Biochemist: The target is cysteine dioxygenase from Bacillaceae: MKLIESIKRIFDNIPSYEDVHLVQAVQDLNLTIEDISEYVVEPKELEYGRKVMYKSKDVEVIVVHLPSMAKTLIHDHGVSSGCILIVEGHVLNVLYQLKDKEPCPIYNQAQGFAKNDFFLVKKDTIHMMYNPSTSPTITFHVYSPPLKGGTVYHPPAK

The starting minibinder is: RKLKVKFELELDYNGDEVKLDVEVEADKEDGDVYVELRAPGARIEVEMDADGNIDLDVEIDPDAQYAFLRLLDVAFEFINEFRKR

Here is the predicted structure of the unmutated complex.
Amino acid sequence: MKLIESIKRIFDNIPSYEDVHLVQAVQDLNLTIEDISEYVVEPKELEYGRKVMYKSKDVEVIVVHLPSMAKTLIHDHGVSSGCILIVEGHVLNVLYQLKDKEPCPIYNQAQGFAKNDFFLVKKDTIHMMYNPSTSPTITFHVYSPPLKGGTVYHPPAK
Amino acid sequence: RKLKVKFELELDYNGDEVKLDVEVEADKEDGDVYVELRAPGARIEVEMDADGNIDLDVEIDPDAQYAFLRLLDVAFEFINEFRKR
């Protein structure tokens, strides 16, 4: 069965799109790097590559490629929540906090993840993903609802 | 066998010099690397084991937040350099 057909079958039939069901659905896919290799793209304008693999009215599935030392922008996810699986490599998930009336978010905490780990983002989560290693990192993202809007933040200036 | 190095760097940050104290400890037998960076208002400690598991500790004052991403890059540049050796 092709991976896209499995994604459609699994995600179209989960009880709800709450975090626990998203996590279970991702785990049920039993992904390997070979399953998603054709969706791994090289960076163009950003430090990372990004390709939408599947999108329905309820979910959006994205493959991200972070080369060595690459960072995403500091961003949130609008109204969406998500589950992110590390398919290959390592990622440092850097969480930011926006203080009352402050224009820029500041560092809050960071969490390290490796192959087969996953983590969640909530609608209020502001974060940046960082590949701190010398090898590529490939991540598999499921968002519900599909990503629409969201804010990109600039780091504090001195 | 264990390697320990301490030194001072100067970083150019938007035309200003930021002095940075660096400590690196590398255990060539088990592959663990530890880096501590100290700058005005900031301390970053990183340990990475042979499997790439990361333990990160950050203390950073509000007025030092502007340097965080650069300090993070520096820490992992040293981590990665010493993991190779």

Structural biologist: All structures and binding outcomes here are computed predictions, not experimental measurements.

Biochemist: What happens in the first trial, with Q65N/L69V in the binder?

Structural biologist: It underperforms the starting design in silico. Both helix side chains get shorter. N65 keeps the hydrogen bond to the target's Y107 backbone and adds one to P105, but loses P156, while V69 trades the target's P155 for M128. Binder Y66 also leaves A157, so a looser hold on the target's C-terminal tail may be the cost.

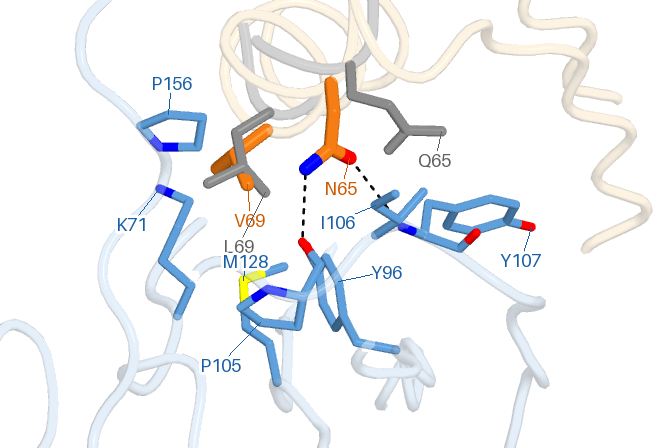
Q65N/L69V near target K71, Y107, M128 and P156, with old side chains gray, new ones orange and target residues blue. These views use one predicted model apiece and draw its polar contacts as dashes; a bond that most other predictions lack is treated as absent in the text.

Biochemist: And F68Y/L69F?

Structural biologist: That ranks far worse. Y68 lies against the target's V94 and Y107 as phenylalanine does, with no hydrogen bond for its hydroxyl. F69 adds the target's I74 and M128, but binder Q65 and Y66 lose P156 and A157. The extra bulk may shift the helix, though neither substitution is tested alone.

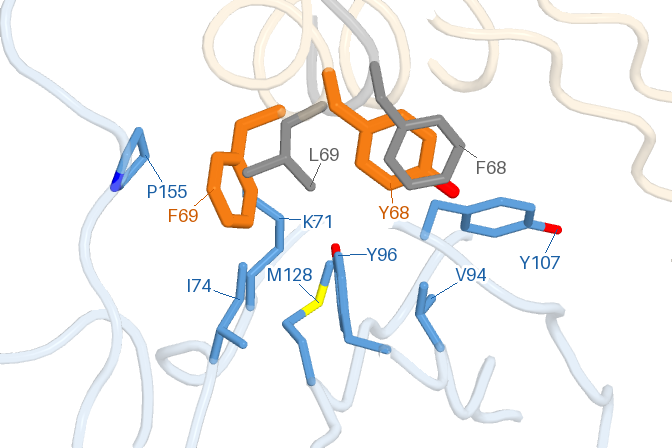
F68Y/L69F beside target K71, I74, V94, Y107 and M128.

Biochemist: What about L69Y/K84R?

Structural biologist: It comes out behind in the prediction. Y69 reaches the target's I74 and M128 and hydrogen-bonds to its T72 backbone, but gives up P155. The target's A157 and S133 also slip from binder Y66 and N80, which may offset the gains. Position 84 stays off the interface.

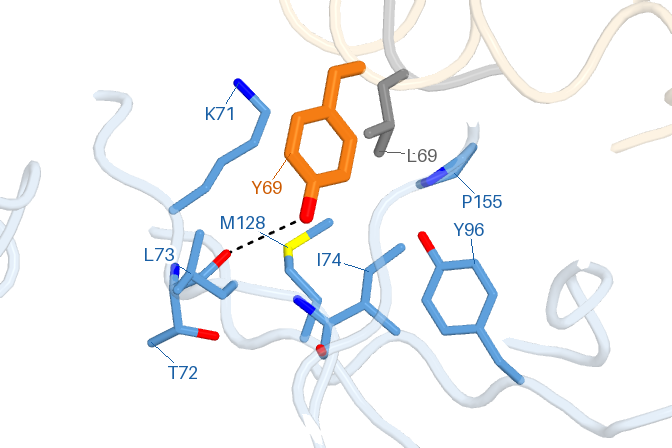
L69Y among target K71, T72, I74, M128 and P155.

Biochemist: How does V58W/Q65F fare?

Structural biologist: It is predicted to bind much more weakly, and the complex is too uncertain to read contacts from. In the parent sequence, strand residue V58 touches the target's Y107, and Q65 hydrogen-bonds to that residue's backbone. Phenylalanine cannot make that bond, and tryptophan may be too large.

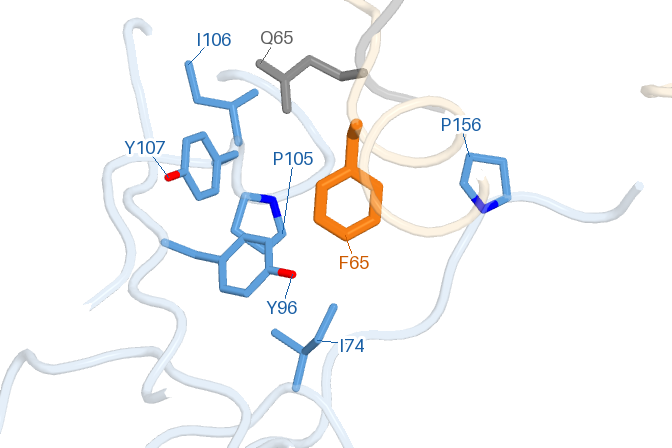
Q65F near target I106, Y107 and P156.

Biochemist: Next is Y66K/D73F/F76Y.

Structural biologist: This ranks far worse, with no reliable placement of the binder. D73 normally forms a salt bridge with the target's K71 and a hydrogen bond with Y130, both impossible for phenylalanine. K66 would bring like charge near the target's K158, and Y76 a hydroxyl into a largely nonpolar patch. Any of these could contribute.

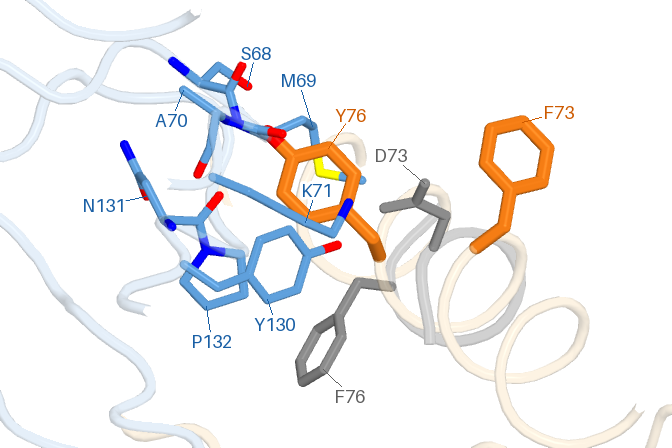
D73F/F76Y laid onto the earlier design's pose, near target M69, K71, Y130 and P132.

Biochemist: What does Q65M/L69I/F76R do?

Structural biologist: It falls far behind in the prediction, and no dependable binding mode emerges. F76 ordinarily nestles among the target's M69, L92, Y130 and P132, probably a poor home for arginine's charge. Methionine also lacks Q65's hydrogen-bonding amide. The effect of I69 cannot be separated out.

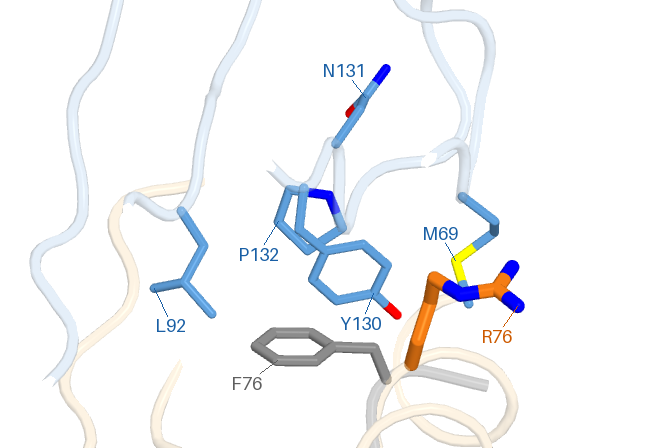
F76R laid onto the earlier design's pose, beside target M69, L92, Y130 and P132.

Biochemist: And the trial with D16E/F68W/L69G?

Structural biologist: It underperforms heavily in silico. W68 gains a hydrogen bond to the target's Y96, but G69, lacking a side chain, only grazes K71, and E16 loses the salt bridge to the target's K158. Those losses, along with glycine's tendency to loosen helices, plausibly outweigh the gain.

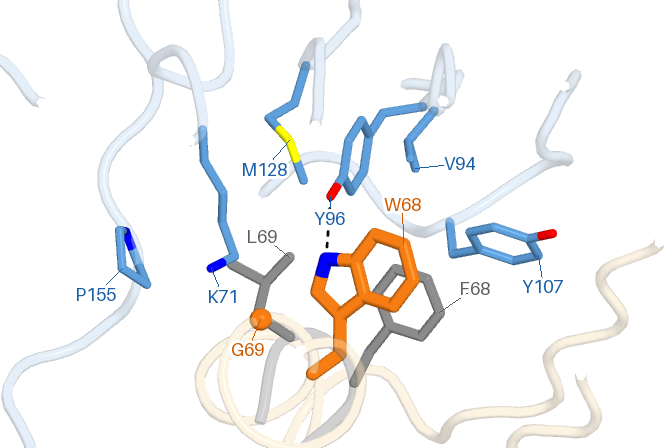
F68W/L69G near target K71, V94, Y96 and Y107.

Biochemist: How about Y66F/F68N/L72A?

Structural biologist: The variant ranks far worse, and its position on the target is unresolved. In the parent sequence, F68 covers the target's V94 and Y107, while L72 covers L92 and Y130. Asparagine and alanine would strip away much of that hydrophobic surface, a likelier cause than the hydroxyl lost at 66.

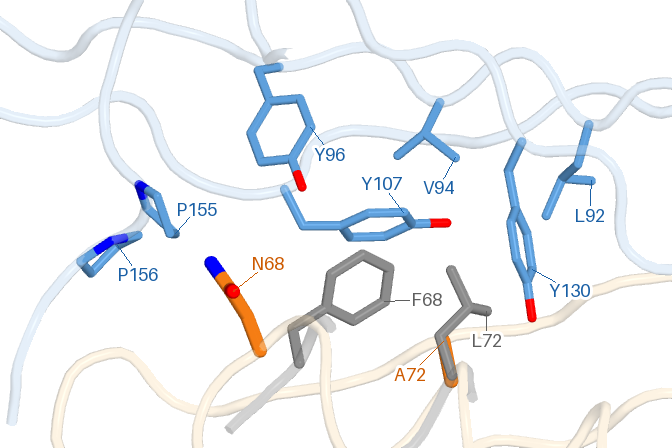
F68N/L72A laid onto the earlier design's pose, facing target L92, V94, Y107 and Y130.

Biochemist: What comes of G52M/Y66L/L72F?

Structural biologist: Predicted binding is much weaker. M52 gains the target's H90 and S133, but F72 exchanges Y130 for V94, and L66 moves from A157 and K158 to P155. Binder D16 loses its salt bridge, and L56 loses the target's L92. Such scattered changes suggest that the binder sits differently.

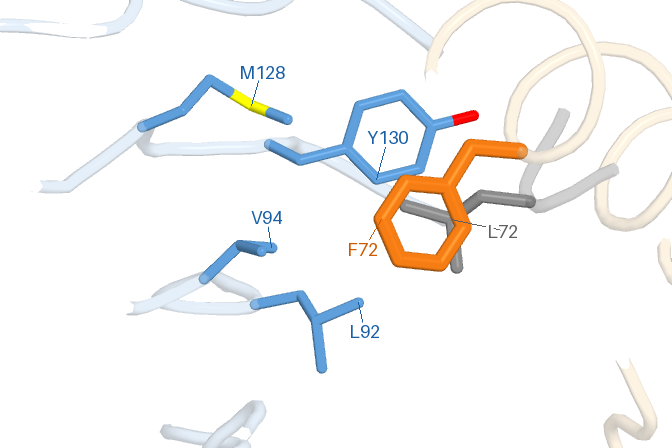
L72F among target L92, V94, M128 and Y130.

Biochemist: And L56H/N80I?

Structural biologist: It comes out far behind in the prediction. On the strand, H56 leaves the target's hydrophobic L92 for Q111 and a hydrogen bond to the A110 backbone. On the helix, I80 touches the target's M69 and T134 but cannot keep N80's bond to the P132 backbone. Each swap may forfeit a well-matched contact.

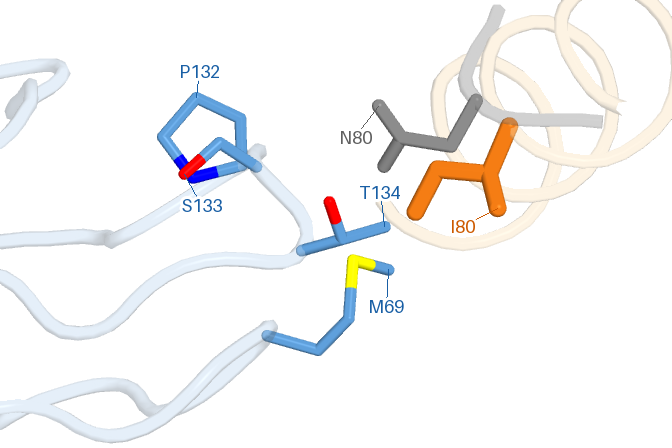
N80I beside target M69, P132, S133 and T134.

Biochemist: What about L56F/P62D?

Structural biologist: It outperforms the parent sequence in silico and takes its place. F56 keeps the target's L92 and extends to Y107 and A110, while D62 forms a salt bridge with the target's K99, where proline had no lasting contact. Binder I60 also meets Y107, although L72 loses L92. The broader nonpolar cover, the charge pair or both could be responsible.

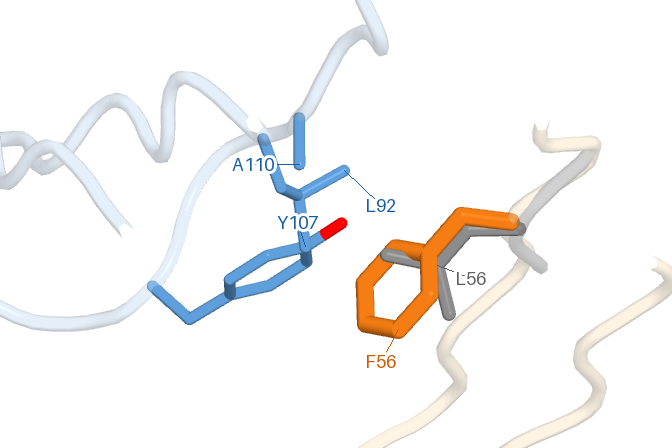
L56F against target L92, Y107 and A110.

Biochemist: From there, how does F56R/L72A do?

Structural biologist: It ranks far worse, with no trustworthy model of the complex. Arginine would put a charge on the nonpolar patch that F56 covers, and alanine would probably fall short of the target's Y130. The earlier L72A variant also fares badly, though again with other substitutions present.

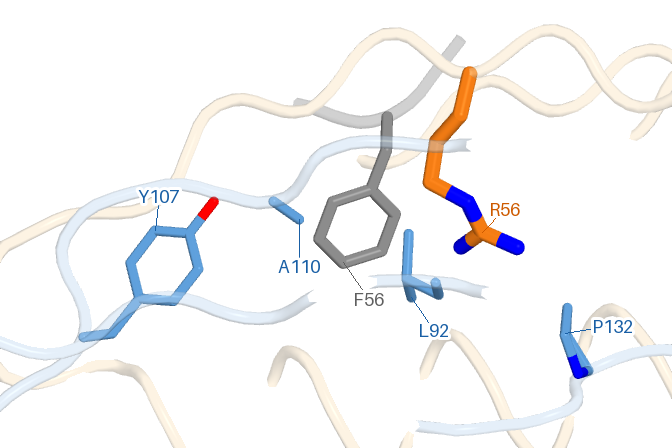
F56R near target L92, Y107, A110 and P132.

Biochemist: And V58A/L69I/A75V?

Structural biologist: This is predicted to bind more tightly and becomes the parent sequence. A58 still touches the target's Y107, I69 adds M128 to its K71 contact, and binder L72 regains the target's L92. V75 stays off the interface. The side chains may fit together better, but reaching M128 is not sufficient, since V69, F69 and Y69 do so too. The earlier setback with I69 may reflect its accompanying substitutions.

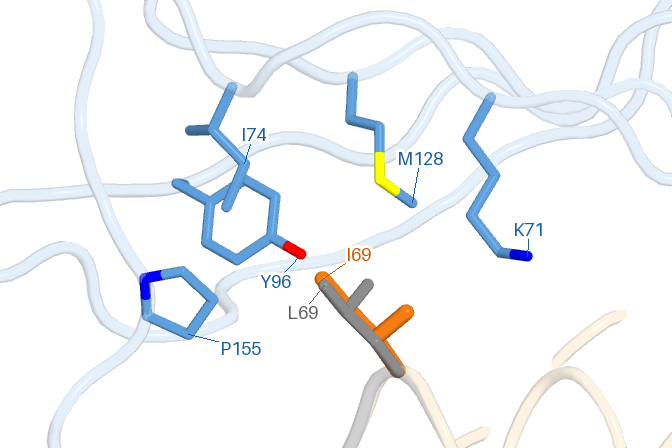
L69I near target K71, I74, M128 and P155.

Biochemist: What happens with L9V/A50K/I54V?

Structural biologist: It ranks about the same, so the parent sequence stays. Binder positions 9 and 50 have no persistent target contacts. V54 rests on the target's P132, which I54 only brushes, and binder M48 joins it there, while D16 lies less closely against the target's K158. These small shifts may cancel.

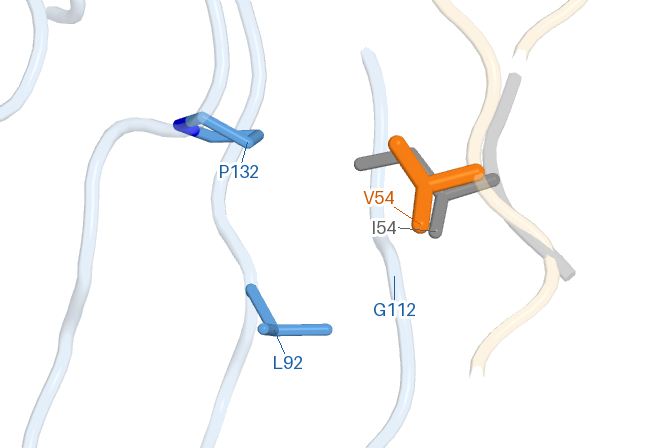
I54V near target L92, G112 and P132.

Biochemist: And D12E/R70E/R85Q?

Structural biologist: The prediction is essentially level, and these are not kept. None of these binder positions engages the target before or after, which probably explains why even a charge reversal matters so little.

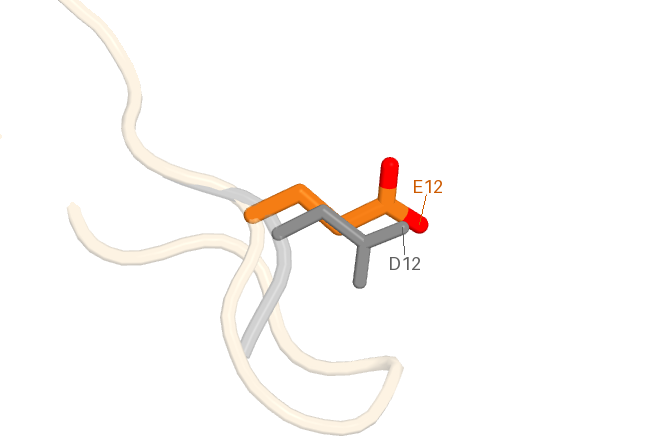
D12E, with no target residue close enough to be drawn.

Biochemist: Which design is best overall?

Structural biologist: The one carrying L56F/V58A/P62D/L69I/A75V, which ranks better than the start and has a confidently predicted interface: RKLKVKFELELDYNGDEVKLDVEVEADKEDGDVYVELRAPGARIEVEMDADGNIDFDAEIDDDAQYAFIRLLDVVFEFINEFRKR

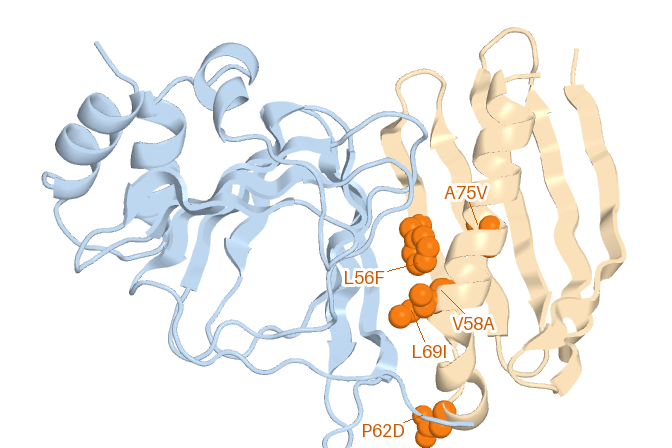
The whole final complex, with the target pale blue, the binder pale orange and side chains differing from the start as orange spheres.

Biochemist: So what does this target want from a binder?

Structural biologist: The predictions favor hydrophobic cover of the target's exposed strands. Binder F56 spans L92, Y107 and A110; F68 covers V94 and Y107; L72 meets L92 and Y130; and F76 sits among M69, L92, Y130 and P132. A small residue at 58 and a medium aliphatic one at 69, such as isoleucine, fit alongside.

Around that core, they favor acidic side chains facing the target's lysines: D16 with K158, D62 with K99, and D73 with K71. The amides of binder Q65 and N80 hydrogen-bond to the target's backbone at Y107 and P132, while binder Y66 rests against the tail.

Because the substitutions come in groups, the warnings are inferences. The predictions disfavor charged or polar residues in the hydrophobic core, shrinking 68 or 72, enlarging 68 or 72, glycine or aromatic rings at 69, and replacing the polar anchors at 65, 73 and 80 with nonpolar side chains.